# Side-chain substitutions in a nanobody directed at SdhE

The FAD assembly factor SdhE from Chromatiaceae presents a chemically mixed site: a largely nonpolar helical face, bordered by charged residues and running into a proline-rich tail. A binder must cover the nonpolar surface while accommodating the charges and exposed backbone groups around it. All structures and outcomes described here are model predictions, untested by experiment.

Target sequence: MDHATAHLSGSSAIDEEEKRRLRWSCRRGLLELEHLLGGFLDTGFERLSPAERQAFTALLAEDDQRLNDWFFGRSLPCDPQRRALIARILAEVSVLPPPADP

Starting nanobody (VHH) sequence: QVQLQESGGGLVQAGGSLRLSCAASGTPPRIILWGWYRQAPGKEREFVAAITLNGEEVYADSVKGRFTISRDNAKNTVYLQMNSLKPEDTAVYYCAVRGLDLDDGVLIAYWGQGTQVTVSS

The predicted pose of the binder on its target:
């Protein structure tokens, strides 16, 4: 009985638990990857369609070396949806201005 | 280091078009993403459009279908064609590059100085 009623919300309460699990999955051995993935989880994930959210979750299951190669342009995922998602993460997380030079 | 030079901004009536250009010079790191961001007075800078190393194009929802990004590798230049302009598109438009420093493995962002676009009603 809890199925669709949780989705009356359309999202926030259920997404909060899922976001907590996803945030744990965003932890990486490379700080730049952690920043990109965690930053996107904070600022872009909720605007994704359900299919795109599944793609983001699947992306987090990849190992650090593969993600590093994809995000930093050393190789290309075969899946066009992954290519588009990676591009979106790179574009949207870098929206913040660089820190002012102290 | 890379230097970015924007051009093509100006004043235009609603419904009009402008084409922004951004030329890169110098010796950049590996460029991963090249794009446009904008900031209206009193608002946070927001993403507009970008193109990746492999040619993947990304657009903000607010401009999709009206703006087109393209690049000319021979001129080391990226363009933003802006059609069907609206007063809400009024902002300073910044060209930006996100590159990888091969020595440190750190992503570095380079920003142009911005070009003003004003859309009158």
């Amino acid at each position: 009985m809890d199925h669709a009623t949780a989705h009356l919300s359309g999202s926030s309460a259920i997404d909060e638990e899922e976001k907590r699990r996803l945030r744990w999955s965003c932890r990486r051995g490379l700080l730049e990857l952690e920043h990109l993935l965690g930053g996107f989880l904070d600022t872009g994930f909720e605007r994704l369609s359900p299919a795109e959210r599944q793609a983001f979750t699947a992306l987090l299951a990849e190992d650090d070396q593969r993600l590093n190669d994809w995000f930093f342009g050393r190789s290309l995922p075969c899946d066009p949806q992954r290519r588009a998602l990676i591009a979106r993460i790179l574009a949207e997380v870098s929206v913040l201005p660089p820190p002012a030079d102290p | 280091q890379v230097q970015l030079q924007e051009s093509g901004g100006g004043l235009v009536q609603a419904g009009g078009s402008l084409r922004l250009s951004c030329a890169a010079s110098g010796t950049p790191p590996r460029i991963i993403l090249w794009g446009w961001y904008r900031q209206a007075p009193g608002k946070e800078r927001e993403f507009v459009a970008a193109i990746t190393l492999n040619g993947e194009e990304v657009y903000a929802d607010s401009v999709k279908g009206r703006f087109t990004i393209s690049r000319d590798n021979a001129k080391n230049t990226v363009y933003l064609q802006m059609n069907s302009l609206k007063p809400e598109d009024t902002a300073v438009y910044y060209c930006a590059v996100r590159g990888l420093d091969l020595d440190d493995g750190v992503l570095i962002a380079y920003w142009g100085q911005g070009t003003q676009v004003t859309v009158s009603s």

Residues are numbered sequentially along each chain, without an antibody numbering scheme. Each variant is made from, and compared with, the best design so far, called the working design. Substitutions are always in the binder, and target residues are identified as such.

## 1. L102E/V106R

In CDR3, Leu102 has no stable contact and Val106 only grazes target Glu32. Assuming the binder acquires L102E/V106R, the complex is predicted to be more stable. Glu102 forms a salt bridge with target Arg74, while Arg106 still only grazes target Glu32. The new charge pair is the likelier explanation, although neither substitution is tested alone. Both enter the working design.

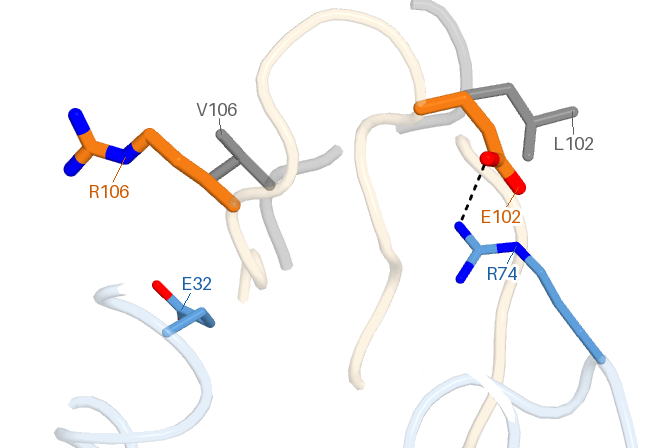
L102E/V106R beside target Glu32 and Arg74, with old side chains gray, new ones orange and target residues blue. Throughout, dashed lines are the polar contacts of just the one model drawn; the description keeps to bonds found in a majority of the models.

## 2. R30N/L33Q/R106Y

In CDR1, Arg30 hydrogen-bonds to the backbone of target Phe72 and Gly73, and Leu33 packs against target Leu90 and Ala91. Arg106 skims target Glu32. With these substitutions, the modelled association seems to deteriorate sharply. Asn30 loses contact, Tyr106 stays peripheral and the Glu102 salt bridge disappears. Gln33 keeps the packing and adds hydrogen bonds to the backbone of target Ala87 and Ala91, which may not repay the cost of burying an amide.

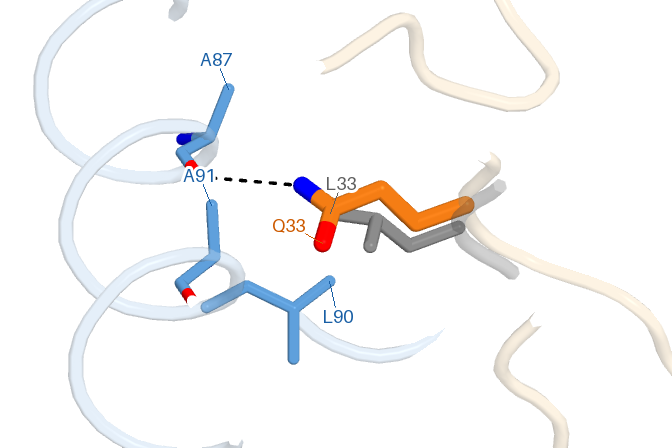
L33Q with target Ala87, Leu90 and Ala91.

## 3. L33F/R98G/A109H

Leu33 rests on target Leu90 and Ala91. In CDR3, Arg98 hydrogen-bonds to the backbone of target Leu90 and Val93, and Ala109 has no lasting contact. The predicted binding outlook is likely negative. Phe33 exchanges target Ala91 for Ser94, which His109 also engages, but Gly98 touches nothing and the Glu102 bridge is lost. Removing a cationic donor from the carbonyls at the end of the target helix is a plausible cost.

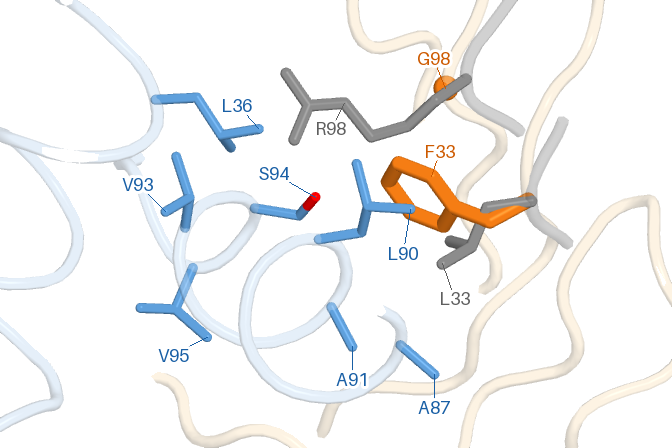
L33F/R98G with target Leu90, Ala91, Val93 and Ser94.

## 4. T52I/E56A/R98M

In CDR2, Thr52 touches target Ala87, while Glu56 lies along target Arg83, Ala84 and Ala87 and pairs with the arginine. Arg98 binds the target backbone. Once these substitutions are introduced, the computed interaction weakens greatly. Ile52 additionally reaches target Leu90, but Ala56 loses contact, Met98 merely packs on target Ser94, and the binder shifts. Nonpolar replacements apparently cannot make up for the lost salt bridge and hydrogen bonds.

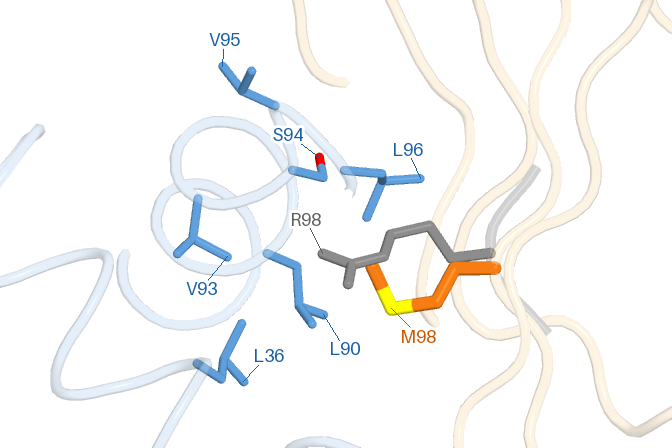
R98M with target Leu90, Val93, Ser94 and Val95.

## 5. L33P/E56N/G105S

Leu33 covers target Leu90 and Ala91, Glu56 pairs with target Arg83, and Gly105 in CDR3 brushes target Glu32. If the binder takes on all three changes, the complex is predicted to be far less stable. No reliable binding geometry emerges, so new contacts cannot be assigned. Proline may distort CDR1, and neutral asparagine cannot form the salt bridge.

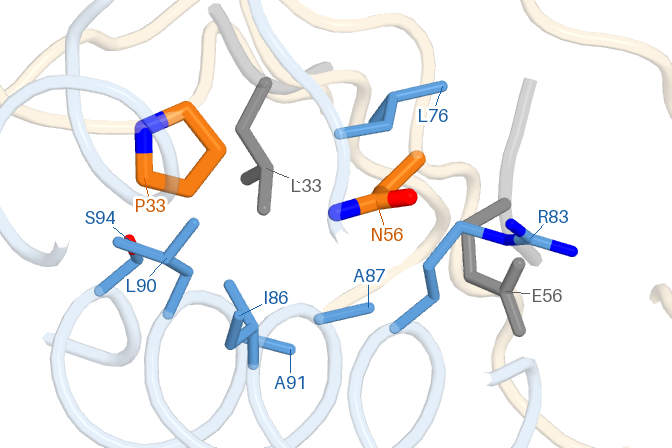
E56N/L33P near target Arg83, Ala87, Leu90 and Ala91.

## 6. I32L/R98N

Ile32 in CDR1 spans target Phe72 and Leu90, and Arg98 donates hydrogen bonds to the target backbone. With I32L/R98N, the predicted association appears to deteriorate markedly. Leu32 retains only target Phe72, and Asn98 rests on target Ser94 without those hydrogen bonds. Binder Glu56 loses some packing and Glu102 its bridge. Asparagine is probably too short for the carbonyls, and the branching of isoleucine may matter.

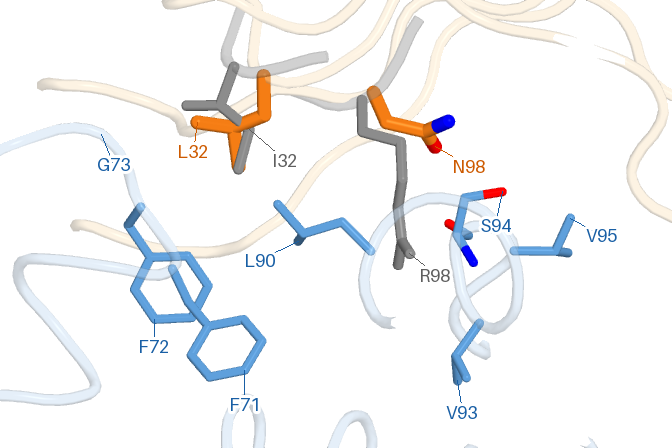
I32L/R98N with target Phe72, Leu90, Val93 and Ser94.

## 7. L33F/V58D/L107V

Leu33 contacts target Leu90 and Ala91, Val58 in CDR2 contacts target Ala87 and Arg88, and Leu107 in CDR3 contacts target Glu32, Leu36 and Phe72. The computed outlook for binding is strongly negative. The model cannot place this variant with confidence. Three nonpolar contacts change in size or charge together, and their effects cannot be separated.

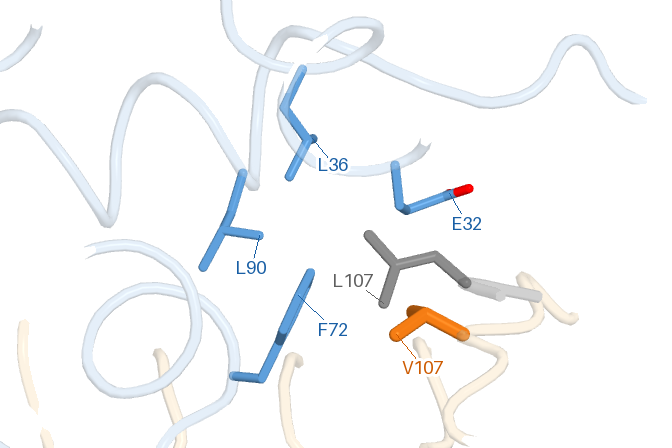
L107V, laid onto the working design's pose, with target Glu32, Leu36 and Phe72.

## 8. R30G/R98P

Arg30 binds the backbone of target Phe72 and Gly73, and Arg98 that of target Leu90 and Val93. Once R30G/R98P is introduced, the modelled interaction weakens substantially. Gly30 has no persistent contact, Pro98 just brushes target Ser94, and the binder moves, losing the Glu102 bridge. Neither replacement has a side-chain donor, which likely leaves both backbone sites unanchored.

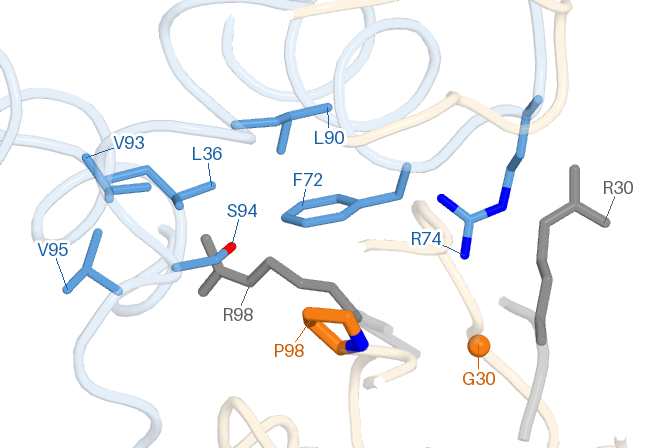
R98P/R30G with target Phe72, Arg74, Leu90, Val93 and Ser94.

## 9. R30P/A109S

Arg30 reaches the backbone of target Phe72 and Gly73, whereas Ala109 makes no regular contact. Assuming the binder acquires R30P/A109S, the complex is expected to be less stable. Neither new residue engages the target, binder Leu107 leaves target Phe72, and the Glu102 bridge breaks. Arg30 may therefore help to seat neighbouring contacts on this target loop.

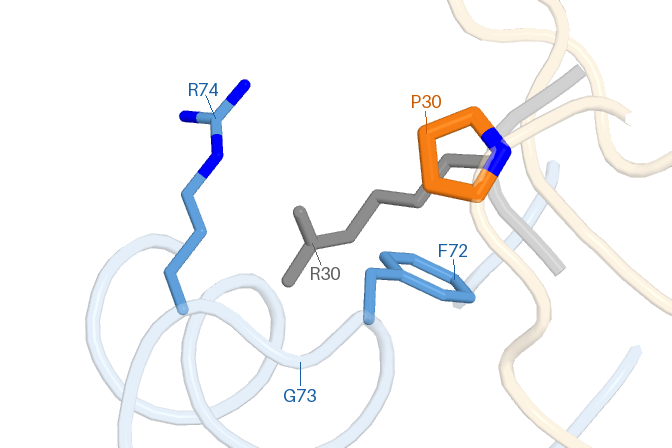
R30P beside target Phe72, Gly73 and Arg74.

## 10. R30G/L107M

Arg30 hydrogen-bonds to the target loop, and Leu107 lies against target Glu32, Leu36 and Phe72. With R30G/L107M, the computed association seems to deteriorate. Met107 keeps target Leu36 and hydrogen-bonds through its backbone to target Glu32, but leaves target Phe72. Gly30 makes no contact and the Glu102 bridge again disappears, consistent with a supporting role for Arg30.

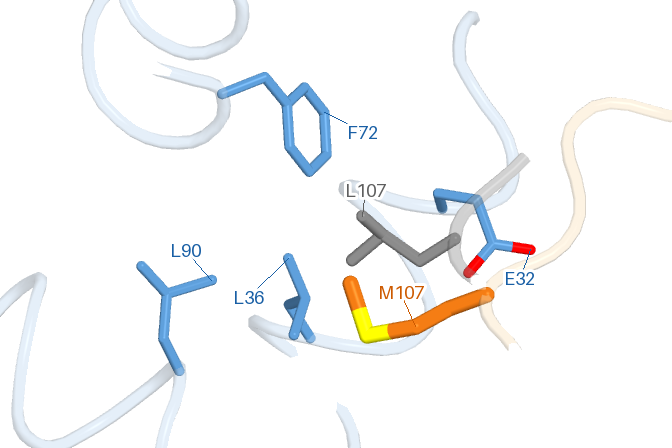
L107M with target Glu32, Leu36 and Phe72.

## 11. T52K/R98Y/L107F

Thr52 sits on target Ala87, Arg98 binds the target helix end, and Leu107 touches target Glu32, Leu36 and Phe72. The predicted binding outlook is very unfavorable. No dependable pose is found. Two aromatic rings and a long lysine may crowd the interface, and tyrosine lacks the charge that probably suits the carbonyls facing position 98.

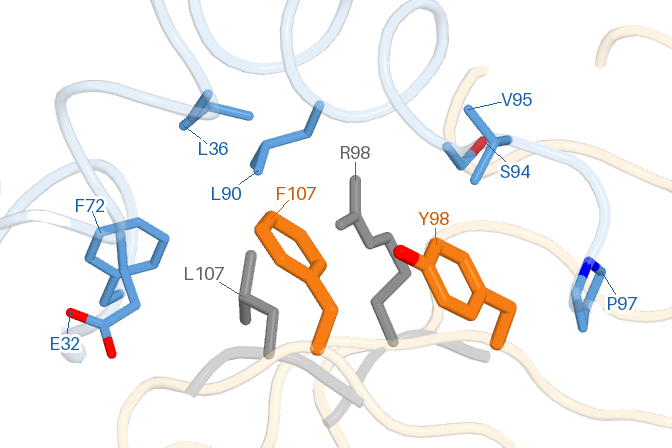
L107F/R98Y with target Glu32, Leu36, Phe72, Leu90 and Val95.

## 12. V58E/L100Y

Val58 packs against target Ala87 and Arg88, and Leu100 in CDR3 against target Phe72. Once V58E/L100Y is introduced, the predicted interaction weakens. Both new residues keep the same partners, so the contacts do not explain the decline. Glu58 forms no salt bridge with target Arg88, and may pay a desolvation cost without return.

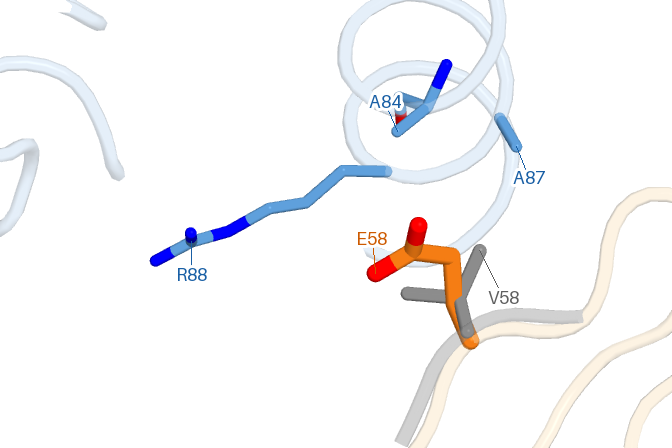
V58E with target Ala84, Ala87 and Arg88.

## 13. V58L/A109G

Val58 rests on target Ala87 and Arg88, and Ala109 has no steady partner. With both substitutions in place, the complex is predicted to be much less stable. Leu58 retains those contacts and Gly109 skims target Leu96, but binder Glu56 leaves target Ala84 and Ala87, and the Glu102 bridge is lost. The larger leucine may displace CDR2, or glycine may loosen CDR3.

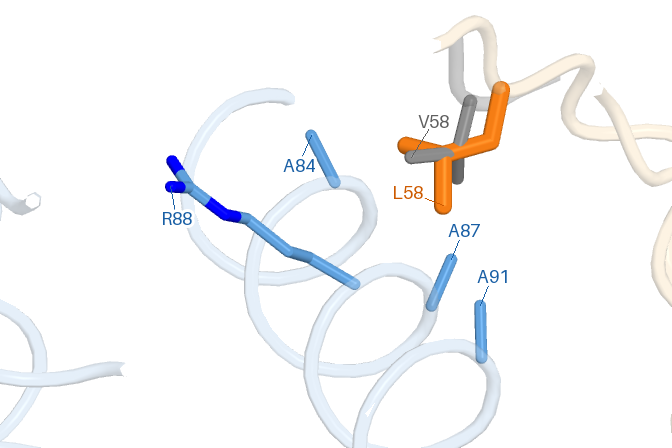
V58L with target Ala84, Ala87, Arg88 and Ala91.

## 14. R30F/I32L/T52F

Arg30 binds the backbone of target Phe72 and Gly73, Ile32 touches target Phe72 and Leu90, and Thr52 touches target Ala87. With these substitutions, the modelled association seems to deteriorate severely. The binder's placement is too uncertain to define contacts. Phe30 cannot supply arginine's hydrogen bonds, and Phe52 may be too bulky against the helix.

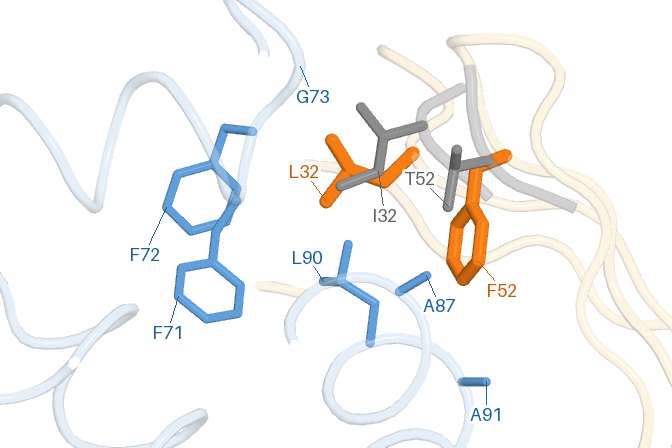
I32L/T52F with target Phe72, Gly73, Ala87 and Leu90.

## 15. G105L/I108Y

In CDR3, Gly105 grazes target Glu32 and Ile108 has no stable contact. The computed binding outlook is likely positive. Leu105 remains peripheral, but Tyr108 packs along target Pro97, Pro98 and Pro99, and binder Arg98, Leu107 and Ala109 gain contact with target Val95. Aromatic rings stack well against proline, making Tyr108 the probable, though not isolated, source of the gain. Both substitutions join the working design.

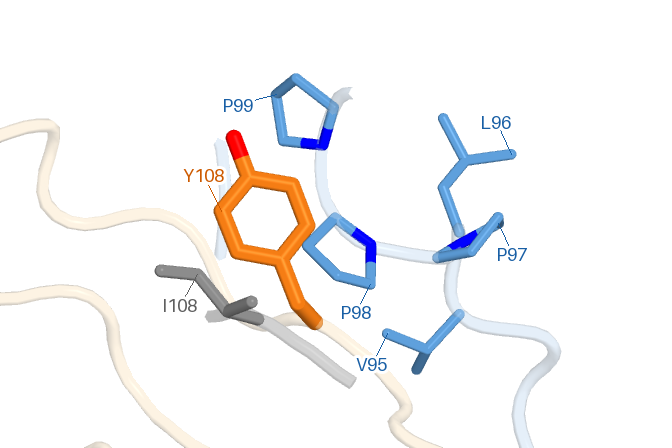
I108Y with target Val95, Pro97, Pro98 and Pro99.

## 16. R30T/R106N/Y108I

Arg30 now binds the backbone of target Phe72, close to the like charge of target Arg74. Arg106 packs on target Glu32, and Tyr108 on the target prolines. Once these substitutions are introduced, the predicted interaction weakens greatly. Thr30 and Ile108 lose contact, and Asn106 only brushes target Glu32. The binder shifts, and although Arg98 now pairs with target Glu32, the backbone hydrogen bonds from binder Leu107 to target Glu32 and from binder Ala109 to target Leu96 are lost. Giving up both the loop anchor and the proline stacking probably outweighs any relief of charge repulsion.

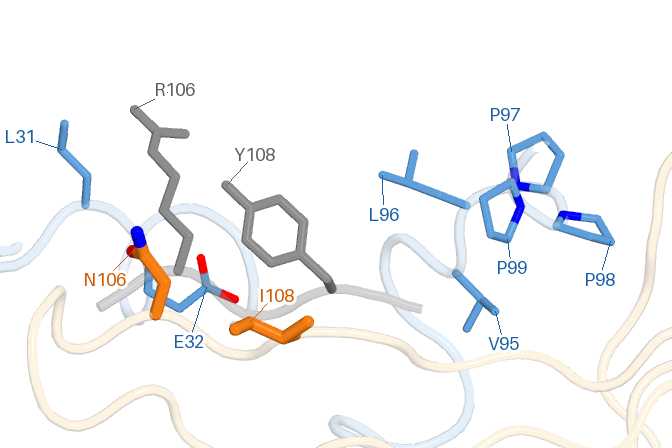
Y108I/R106N with target Glu32, Leu96, Pro97, Pro98 and Pro99.

## 17. L53S/N54L/R98K

In CDR2, Leu53 skims target Phe72 and Gly73, and Asn54 touches target Leu76. Arg98 binds the backbone of target Leu90 and Val93 and rests on target Val95. Assuming the binder acquires these changes, the complex is predicted to be more stable. Ser53 stays marginal, while Leu54 covers target Gly73, Ser75 and Leu76. Lys98 keeps arginine's contacts and adds a hydrogen bond to the backbone of target Ala91. Unlike the earlier replacements at 98, lysine preserves a long, cationic donor, and its compact ammonium group may fit the clustered carbonyls better. The broader packing of Leu54 may also contribute. All three substitutions pass into the working design.

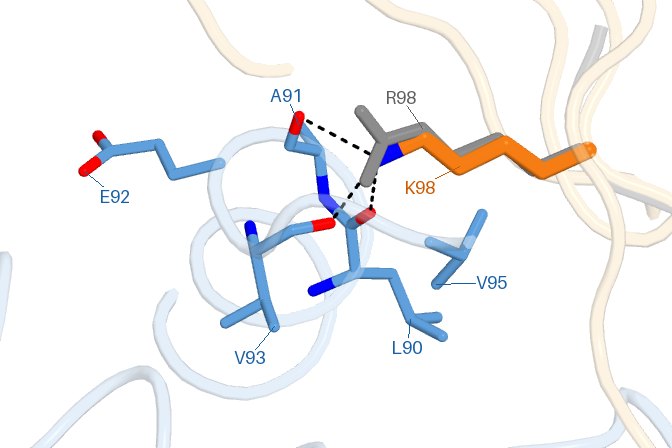
R98K with target Leu90, Ala91, Val93 and Val95.

## 18. L33M/L107I

Leu33 packs on target Leu90 and Ala91. Leu107 now touches target Glu32 and Val95, and its backbone hydrogen-bonds to the glutamate. With L33M/L107I, the computed association seems to deteriorate. All these contacts persist and Ile107 adds target Phe72, so the contacts leave the result unexplained. Side-chain shape or flexibility may be responsible.

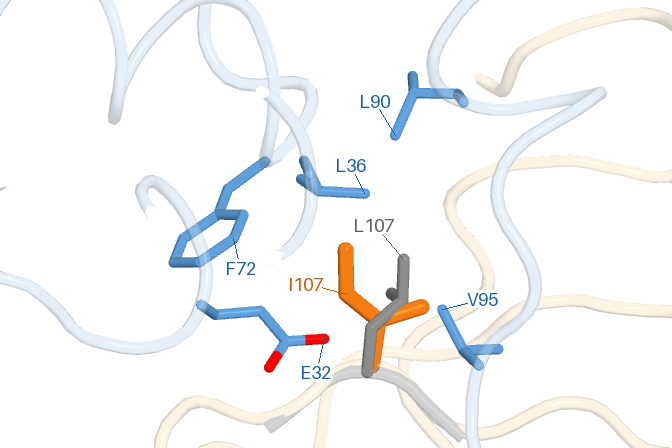
L107I with target Glu32, Phe72 and Val95.

## 19. T52Y/L105N/R106A

Thr52 contacts target Ala87, Leu105 grazes target Glu32, and Arg106 grazes target Glu32 and Leu96. The predicted binding outlook is likely negative. Tyr52 leaves target Ala87, hydrogen-bonds to the backbone of target Trp70, and packs on target Gly73, Leu76 and Leu90. Asn105 and Ala106 remain peripheral, but binder Leu107 loses target Glu32 and binder Tyr108 loses target Leu96. Disturbance of CDR3 may outweigh the tyrosine's new contacts.

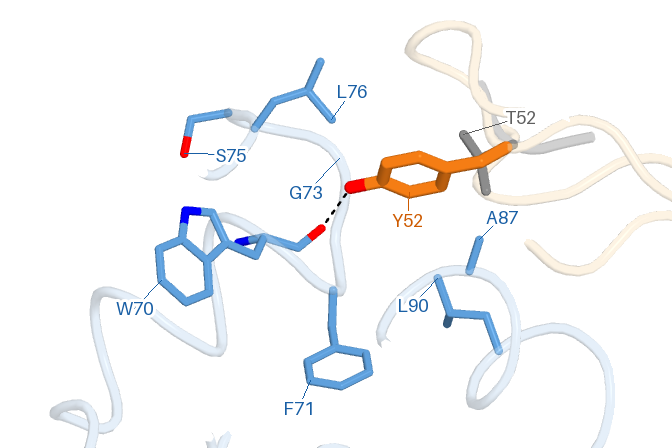
T52Y with target Trp70, Gly73, Leu76, Ala87 and Leu90.

## The resulting design and the requirements of the site

Variant 17 is the best design overall, carrying L53S/N54L/R98K/L102E/G105L/V106R/I108Y. It is predicted to bind far better than the starting nanobody, and its interface is modelled with confidence.

Final sequence: QVQLQESGGGLVQAGGSLRLSCAASGTPPRIILWGWYRQAPGKEREFVAAITSLGEEVYADSVKGRFTISRDNAKNTVYLQMNSLKPEDTAVYYCAVKGLDEDDLRLYAYWGQGTQVTVSS

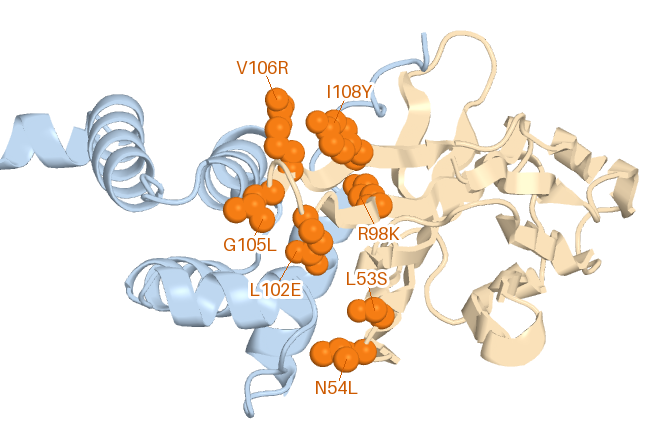
The final complex, with the target pale blue, the binder pale orange and side chains that differ from the start as orange spheres.

The predictions favor an aliphatic core, with binder Ile32, Leu33 and Leu100 covering target Phe72, Leu90 and Ala91, supported by framework Tyr37 and Phe47. Small side chains at binder positions 52 and 58 suit target Ala87. Further packing comes from binder Leu54 on the target loop around Leu76, binder Leu107 on target Val95, and an aromatic ring at binder position 108 along the target prolines.

The favored polar anchors are long cationic donors facing the target backbone: arginine at binder position 30 for target Phe72, and lysine or arginine at binder position 98 for the helix end from target Leu90 to Val93. Glutamates at binder positions 56 and 102 pair with target Arg83 and Arg74.

The predictions disfavor removing these charges, enlarging binder positions 52 or 58, placing an acid at 58, or reshaping Ile32, Leu33 and Leu107, even conservatively. Because every variant combines substitutions, these position-specific preferences remain inferences.